# Design review: a minibinder against a DUF4097 protein

A loop methionine, with an arginine beside it, stood out in this site on a DUF4097 domain-containing protein from Streptosporangiaceae. The target sequence may represent a single domain of that protein.

Target: MATLSGMSLLSWLARQSETQQQTHRRPVSRIELDLGIGEVRLVAGQAGQVGVERRMTWSGPKPVLEERWSGETFRVEATCDQDSLIAACWVGYRLTVPPGVTVDARTSEGDITLRDLTGVLRLATATGTITGTGLRTADVGAGTRMGDIVLRFVRAPGSLRTNSEAGDIDLEVPESDGYALDIRGGVGEQNIGVRATADAANIISVRNTAGGVRVAYLGS

Starting binder: RRRRRPGNRTVADAVDVNLRSTIDFTLDMLERALDPGRMSDDEVEARIAKHEAEVRRFLLFMAARQ

Predicted starting complex, target first:
Amino acid sequence: MATLSGMSLLSWLARQSETQQQTHRRPVSRIELDLGIGEVRLVAGQAGQVGVERRMTWSGPKPVLEERWSGETFRVEATCDQDSLIAACWVGYRLTVPPGVTVDARTSEGDITLRDLTGVLRLATATGTITGTGLRTADVGAGTRMGDIVLRFVRAPGSLRTNSEAGDIDLEVPESDGYALDIRGGVGEQNIGVRATADAANIISVRNTAGGVRVAYLGS
Amino acid sequence: RRRRRPGNRTVADAVDVNLRSTIDFTLDMLERALDPGRMSDDEVEARIAKHEAEVRRFLLFMAARQ
């Protein structure tokens, strides 16, 4: 059995992996992530620190990671050499972030997952799903080109803007006196089960070209 | 000032992404076949479902651009 897992036939495609963990104990008000191929996972944590878990998988050139601090901004850039379509290269960042931190997270290929966040969110991937749960964020922008956007809010967002060219947008928000809705979909079903009020302070904007749109109360 | 629209390269990028995704899926399945303890049956099923969803979205994206 061990010899089959070590067969030289597959050693050309064998993927290596590395995981690193670090905690930065310092003030942070903004986190910027810019990943080429890989996932972003963000969870709420304690004030005054950022927990960082870096995961890398590769078979060709190792991913290049650049991390820097500029004042209270922690910035991550991760790049993969994409000269070979068969060589693996993948970078995952899992961060534990303070309450209220502003997040700007972008990936070209990969999912963005958020749990229990409270700050301003700007999320984008070209290919991948954006999923958020336990959100208490007042201002959220989320976009993907090919992928779904699934966001669950436990506190009504002040401004929620979502965009997908191909994929479903599935939003759950708390019951309220009403939401100002601006929903423009192309091909696909729309299921809008929340109260629409044109002058509402809470705004939900949805743009998708192909795919379903669901806006419903939390728990529906 | 004229800027190249993002969509001008979008189809080529989407094809490359789907091909890369298919290769990654194939490698995951080969690694599981050679080392069955690497993934549980539930994890294999989830990995297949993930790849099916990626392909579905790719095809939807391509169809929407006719």

The binder had 66 residues, arranged as an arginine-rich N-terminal loop and two helices. Its A14, F58 and F61 gathered around that methionine, target M146, while helix 1 reached across target E109, L85 and I86 to L13 and R15.

All structures and outcomes here were predicted, and none was measured. Each round altered the best design so far, called the template.

## Round 1: E31N and F61D

E31N and F61D together were expected to weaken the complex. In helix 1, E31 had formed a salt bridge with target R15, and in helix 2, F61 had rested against target R145, M146 and E165. The variant could not be placed reliably, so its contacts were unknown. Losing the bridge or bringing a carboxylate near target E165 could each have hurt. Neither change was kept.

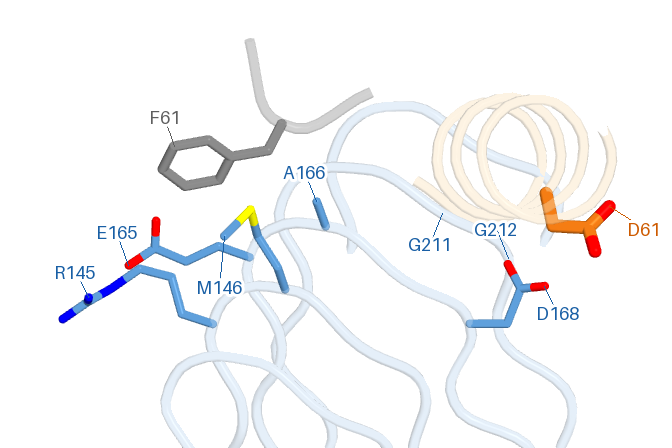
F61D overlaid on the template's pose near target R145, M146 and E165, with the old side chain gray, the new one orange and target residues blue. The close-ups each come from a single predicted structure, whose polar contacts are dashed; the text goes by what most predictions agree on, which may be fewer bonds.

## Round 2: R9L

R9L in the binder's N-terminal loop strengthened predicted binding. The arginine had found no lasting partner, whereas leucine lay against target T127, R145 and M146. It probably covered their nonpolar atoms without adding positive charge beside R145. The binder also shifted: its L27 met target I86, its E31 met target W12, and its D28 lost a salt bridge to target R15. R9L entered the template.

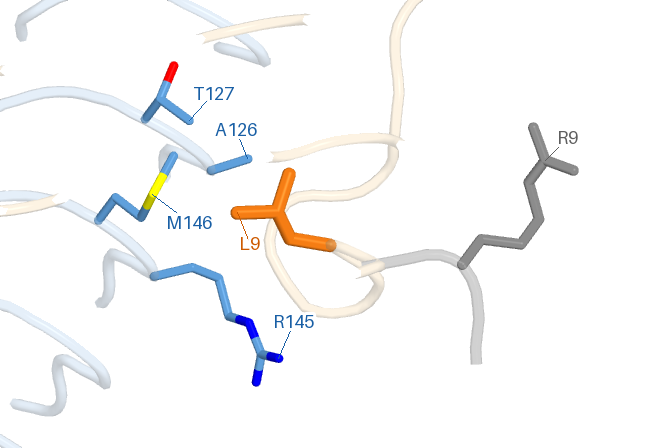
R9L beside target T127, R145 and M146, with the old binder overlaid on the new pose.

## Round 3: R3A and L9D

R3A with L9D made the binder less sticky in the prediction. Loop residue R3 gave up a salt bridge with target D34, position 9 left target T127, R145 and M146, and the pose moved. Neither replacement made a persistent contact. Alanine cannot pair with an acid and aspartate is costly to bury, so both may have contributed. The template stayed as it was.

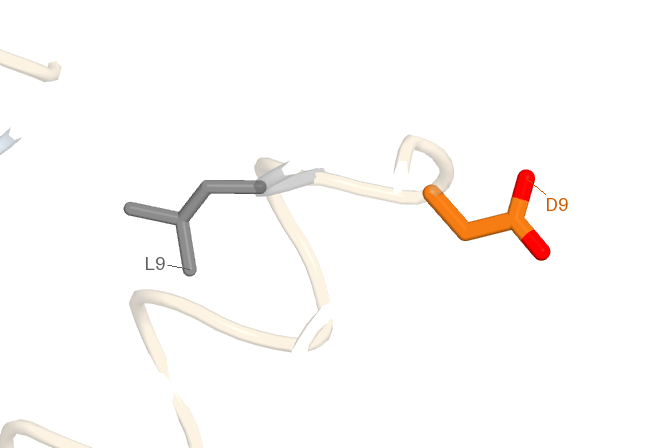
L9D, with the old binder overlaid on the new pose and no target residue near enough to draw.

## Round 4: F58V

With F58V in helix 2, the binder was predicted to bind less strongly. Valine still touched target M146, although binder L27 lost contact with target I86. The small, branched side chain probably covered less of the methionine than the ring had, and valine is also less suited to a helix. F58 was retained.

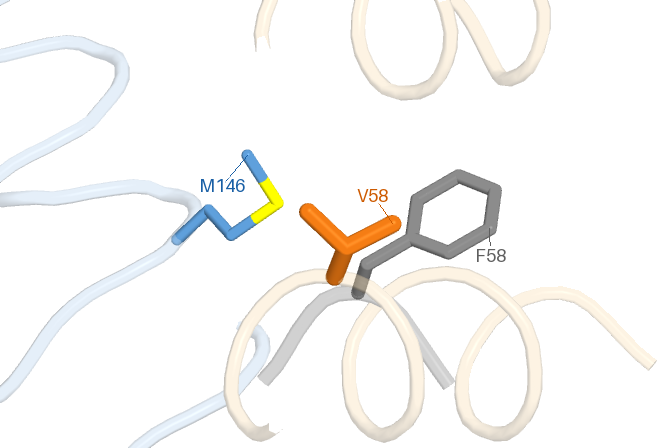
F58V next to target M146.

## Round 5: D24H

D24H was expected to strengthen the complex. The aspartate in helix 1 had made no stable contact. Histidine settled against target W12 and I86 and hydrogen-bonded to the target backbone at L85, I86 and A87. Nearby, binder R20 gained contact with target L85, and binder I23 replaced L27 against target I86. A ring with polar nitrogens seemed well matched to this mixture of greasy side chains and available backbone. D24H was carried forward.

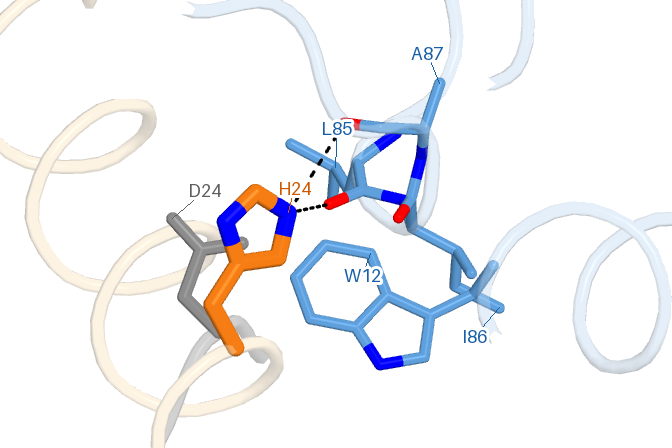
D24H among target W12, L85, I86 and A87.

## Round 6: P6Q and F61R

P6Q and F61R in the binder greatly weakened predicted binding. In the loop, proline's packing against target A124, T125 and A126 gave way to a backbone hydrogen bond with target R145. Arginine at 61 stayed against target M146 and formed a salt bridge with target E165, while binder R65 lost its own bridge to that glutamate. The new polar bonds apparently failed to repay the loss of nonpolar packing, but the blame could not be divided. Both changes were dropped.

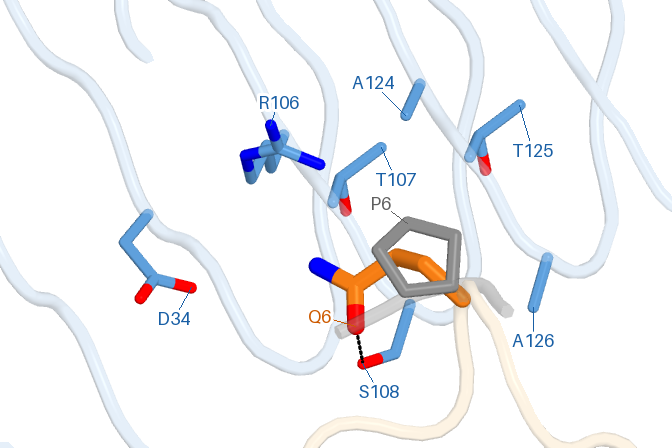
P6Q near target A124, T125 and A126.

## Round 7: R38D

R38D left the modelled binder about as sticky as before. R38, in the loop between the helices, had sat near the similarly charged target R15. Aspartate removed that pairing without forming a steady contact of its own, and binder H24 lost its bond to the backbone of target I86. Any repulsion here was probably mild. The template kept R38.

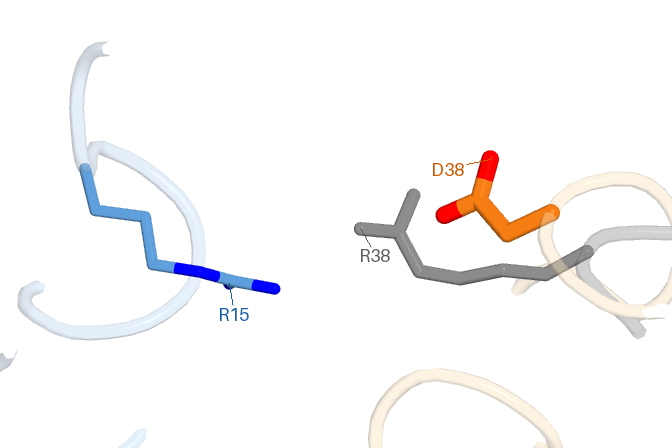
R38D near target R15.

## Round 8: R4I and D16R

Given R4I and D16R, the binder was predicted to bind more strongly. Loop position 4 kept its backbone hydrogen bond to target S108. In helix 1, D16 had only grazed target L85, while arginine lay against it and hydrogen-bonded to the backbone of target D83. Greater reach and the removal of negative charge near D83 may have helped.

The N-terminal loop also gained hydrogen bonds, from binder R3 to target D34 and T79 and from the backbone of binder P6 to target R145, although binder L9 drew away from target T127 and M146. Neither change was tested alone, and both joined the template.

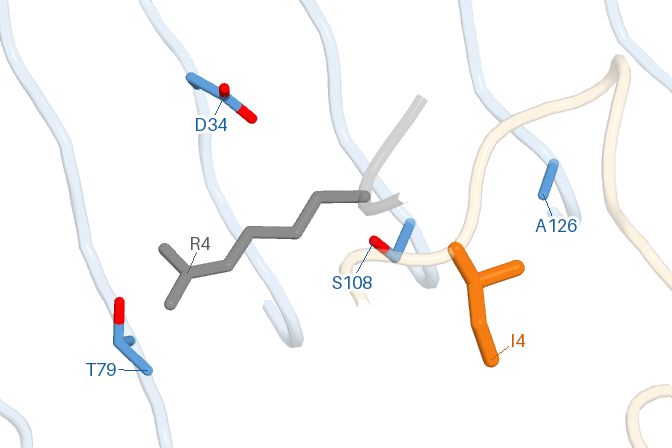
R4I near target D34, T79, S108 and A126.

## Round 9: R3Y and H24F

R3Y with H24F was expected to weaken the complex. Tyrosine touched target G36, T79, Q82 and S108 and bonded to the backbone of target C80, but the salt bridge to target D34 was gone. Phenylalanine at 24 retained target I86 while losing target W12 and histidine's hydrogen bonds to the backbone. Aromatic bulk seemed a poor substitute for specific polar bonds at one or both positions. Neither change was adopted.

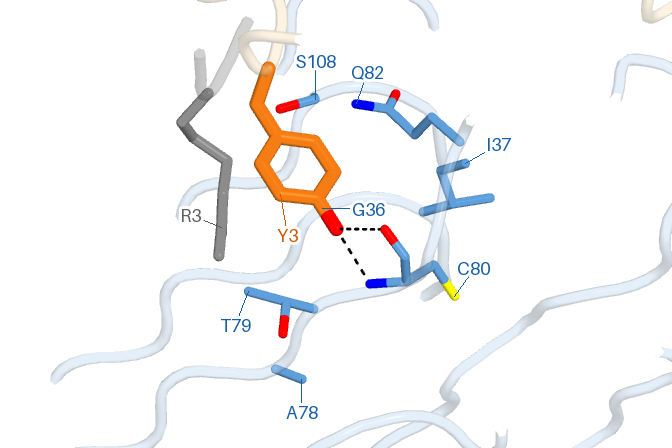
R3Y among target G36, T79, C80, Q82 and S108.

## Round 10: P6F

P6F in the binder left predicted binding essentially as it was. Phenylalanine preserved the backbone bond to target R145 and the packing with target T125 and R145, exchanging target A126 for A124, G143 and T144. Binder R3 rearranged its hydrogen bonds. The surface appeared to accept a larger nonpolar group without rewarding it, and P6 stayed.

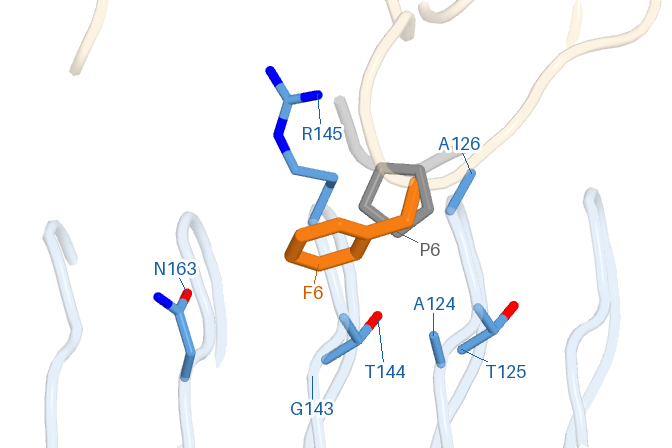
P6F beside target A124, T125, G143, T144 and R145.

## Round 11: R57L and F61M

R57L with F61M made the binder neither clearly more nor less sticky in the prediction. In helix 2, leucine gave up the salt bridge to target D148, kept target G147 and reached target M146. Methionine at 61 held the ring's former partners, target R145, M146 and E165, and added A166. This suggested that a flexible nonpolar chain could replace the ring, though the changes might have offset each other. Neither was kept.

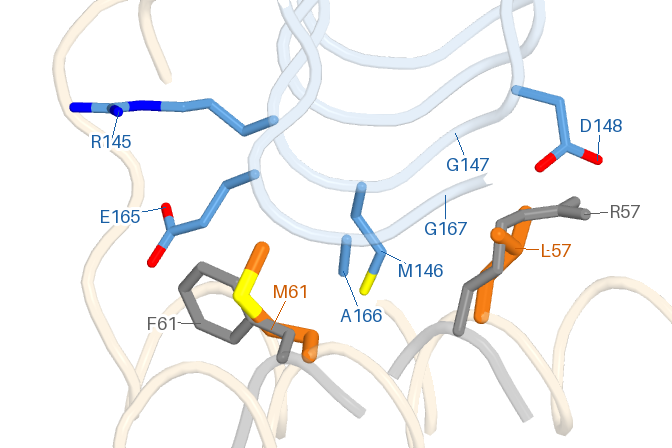
R57L and F61M around target R145, M146, G147, D148 and E165.

## Round 12: L9E

Carrying L9E, the binder was predicted to bind less strongly. Leucine had leaned on target R145, and glutamate made no lasting contact despite its complementary charge. Binder R3 also lost its hydrogen bonds to the backbone of target D34 and A78. As with aspartate earlier, the likely reading was that position 9 needed nonpolar surface more than charge. L9 remained.

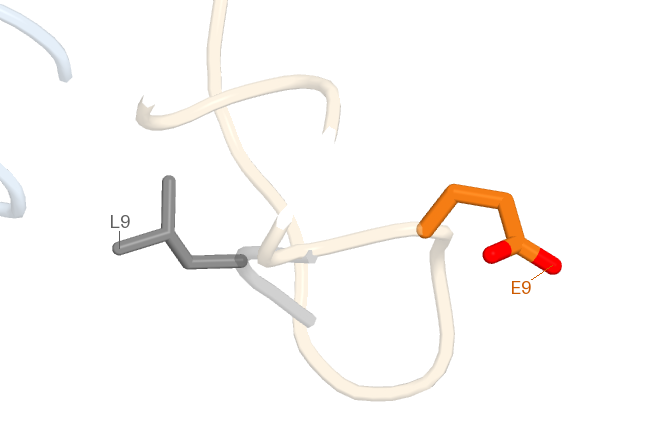
L9E, with the old binder overlaid on the new pose and no target residue within drawing distance.

## Round 13: E31N and K50R

E31N and K50R were expected to leave the complex about as stable. Asparagine kept contact with target L13 but lost the salt bridge to target R15, and arginine at 50 did not reproduce lysine's bridge to target D111. A new bridge from binder R56 to target D168 may have compensated. The result hinted that F61D had been the larger problem in round 1, although the template and accompanying change differed. Neither change went forward.

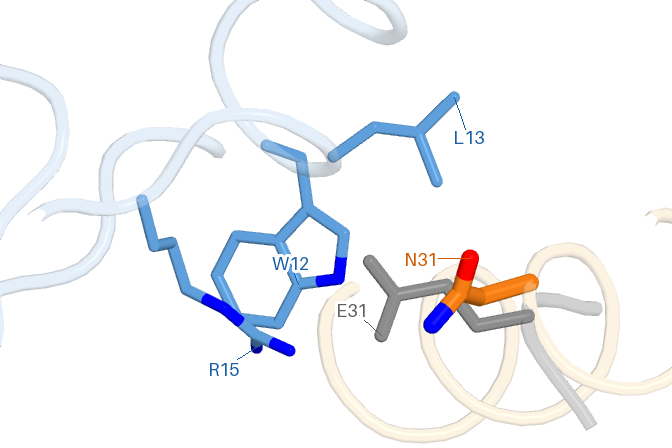
E31N near target W12, L13 and R15.

## Round 14: P6I

P6I in the binder had little effect on computed binding. Isoleucine kept the backbone bond to target R145 and rested against target R106, S108, A124, T125 and A126. Proline, phenylalanine and isoleucine had thus performed alike, suggesting a tolerant nonpolar position. Whether glutamine alone would have hurt remained unknown. The template kept P6.

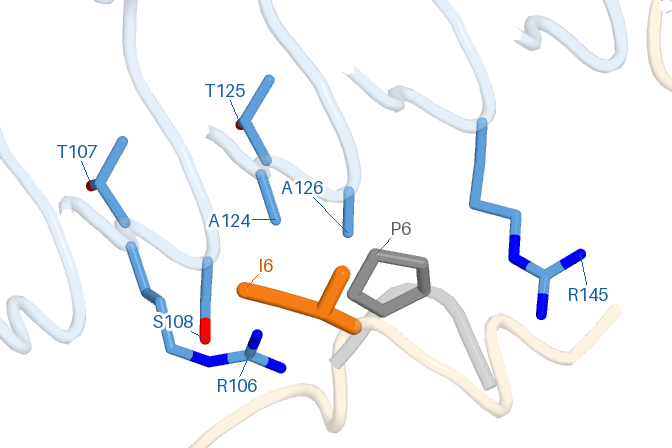
P6I among target R106, S108, A124, T125, A126 and R145.

## Round 15: I4L

I4L left the binder's predicted stickiness roughly unchanged. Leucine added packing against target S108 and preserved the backbone hydrogen bond to it. Arginine and isoleucine had made that bond too, so it seemed to depend little on the side chain. I4 was retained.

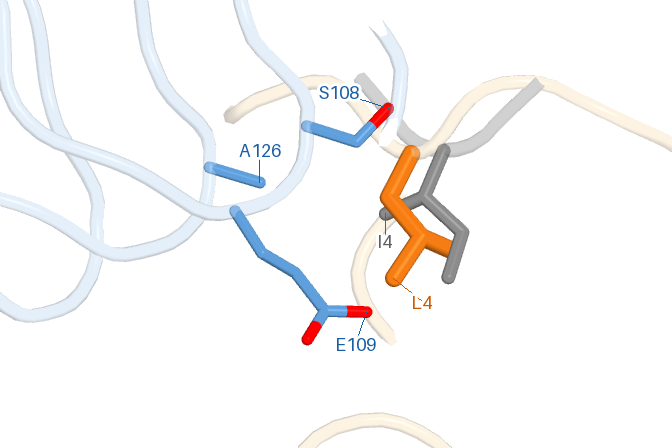
I4L near target S108, E109 and A126.

## Round 16: F58Y

With F58Y, the binder was predicted to bind about as strongly. Tyrosine lay against target M146 as phenylalanine had, and its hydroxyl gained no partner on the target. Set beside the valine result, this suggested that a broad side chain mattered here. F58 stayed in the template.

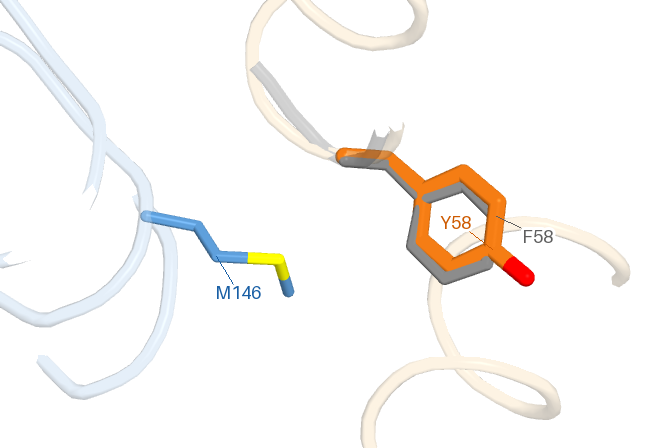
F58Y next to target M146.

## The design with R4I, R9L, D16R and D24H

The best design in the series was the template from round 8. It was predicted to bind far better than the start, and its interface was modelled with confidence.

Final binder: RRRIRPGNLTVADAVRVNLRSTIHFTLDMLERALDPGRMSDDEVEARIAKHEAEVRRFLLFMAARQ

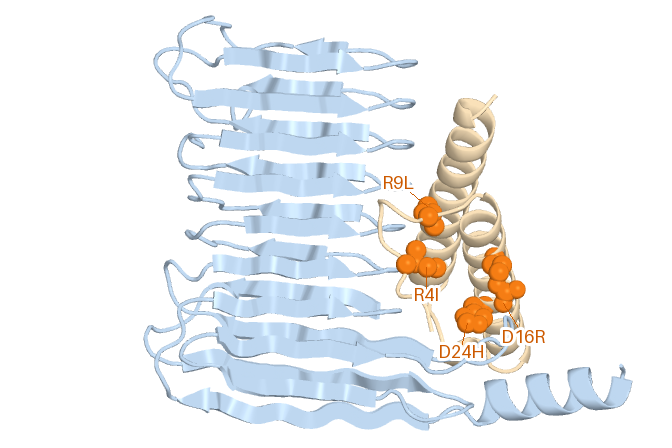
The whole final complex, with the target pale blue, the binder pale orange and the side chains from R4I, R9L, D16R and D24H as orange spheres.

## What this target wanted

The predictions favored nonpolar cover around target R145 and M146: leucine at binder position 9, an aromatic ring at 58, and phenylalanine or possibly methionine at 61. At target W12 and the L85 to A87 loop, they favored histidine at binder position 24, which could both pack and hydrogen-bond. Single changes made the case strongest for positions 9, 24 and 58.

Paired changes gave more tentative support to binder R3 facing target D34, and to binder R16 reaching target D83 and L85 in combination with R4I. Binder positions 4 and 6 accepted different nonpolar side chains while their backbones bonded to target S108 and R145. The salt bridges from binder positions 31, 50 and 57 appeared replaceable.

The predictions argued against charge at binder position 9 and a small side chain at 58. With less certainty, they also argued against either charge at 61, glutamine at 6, and a ring at 24 that could not hydrogen-bond to the target's backbone.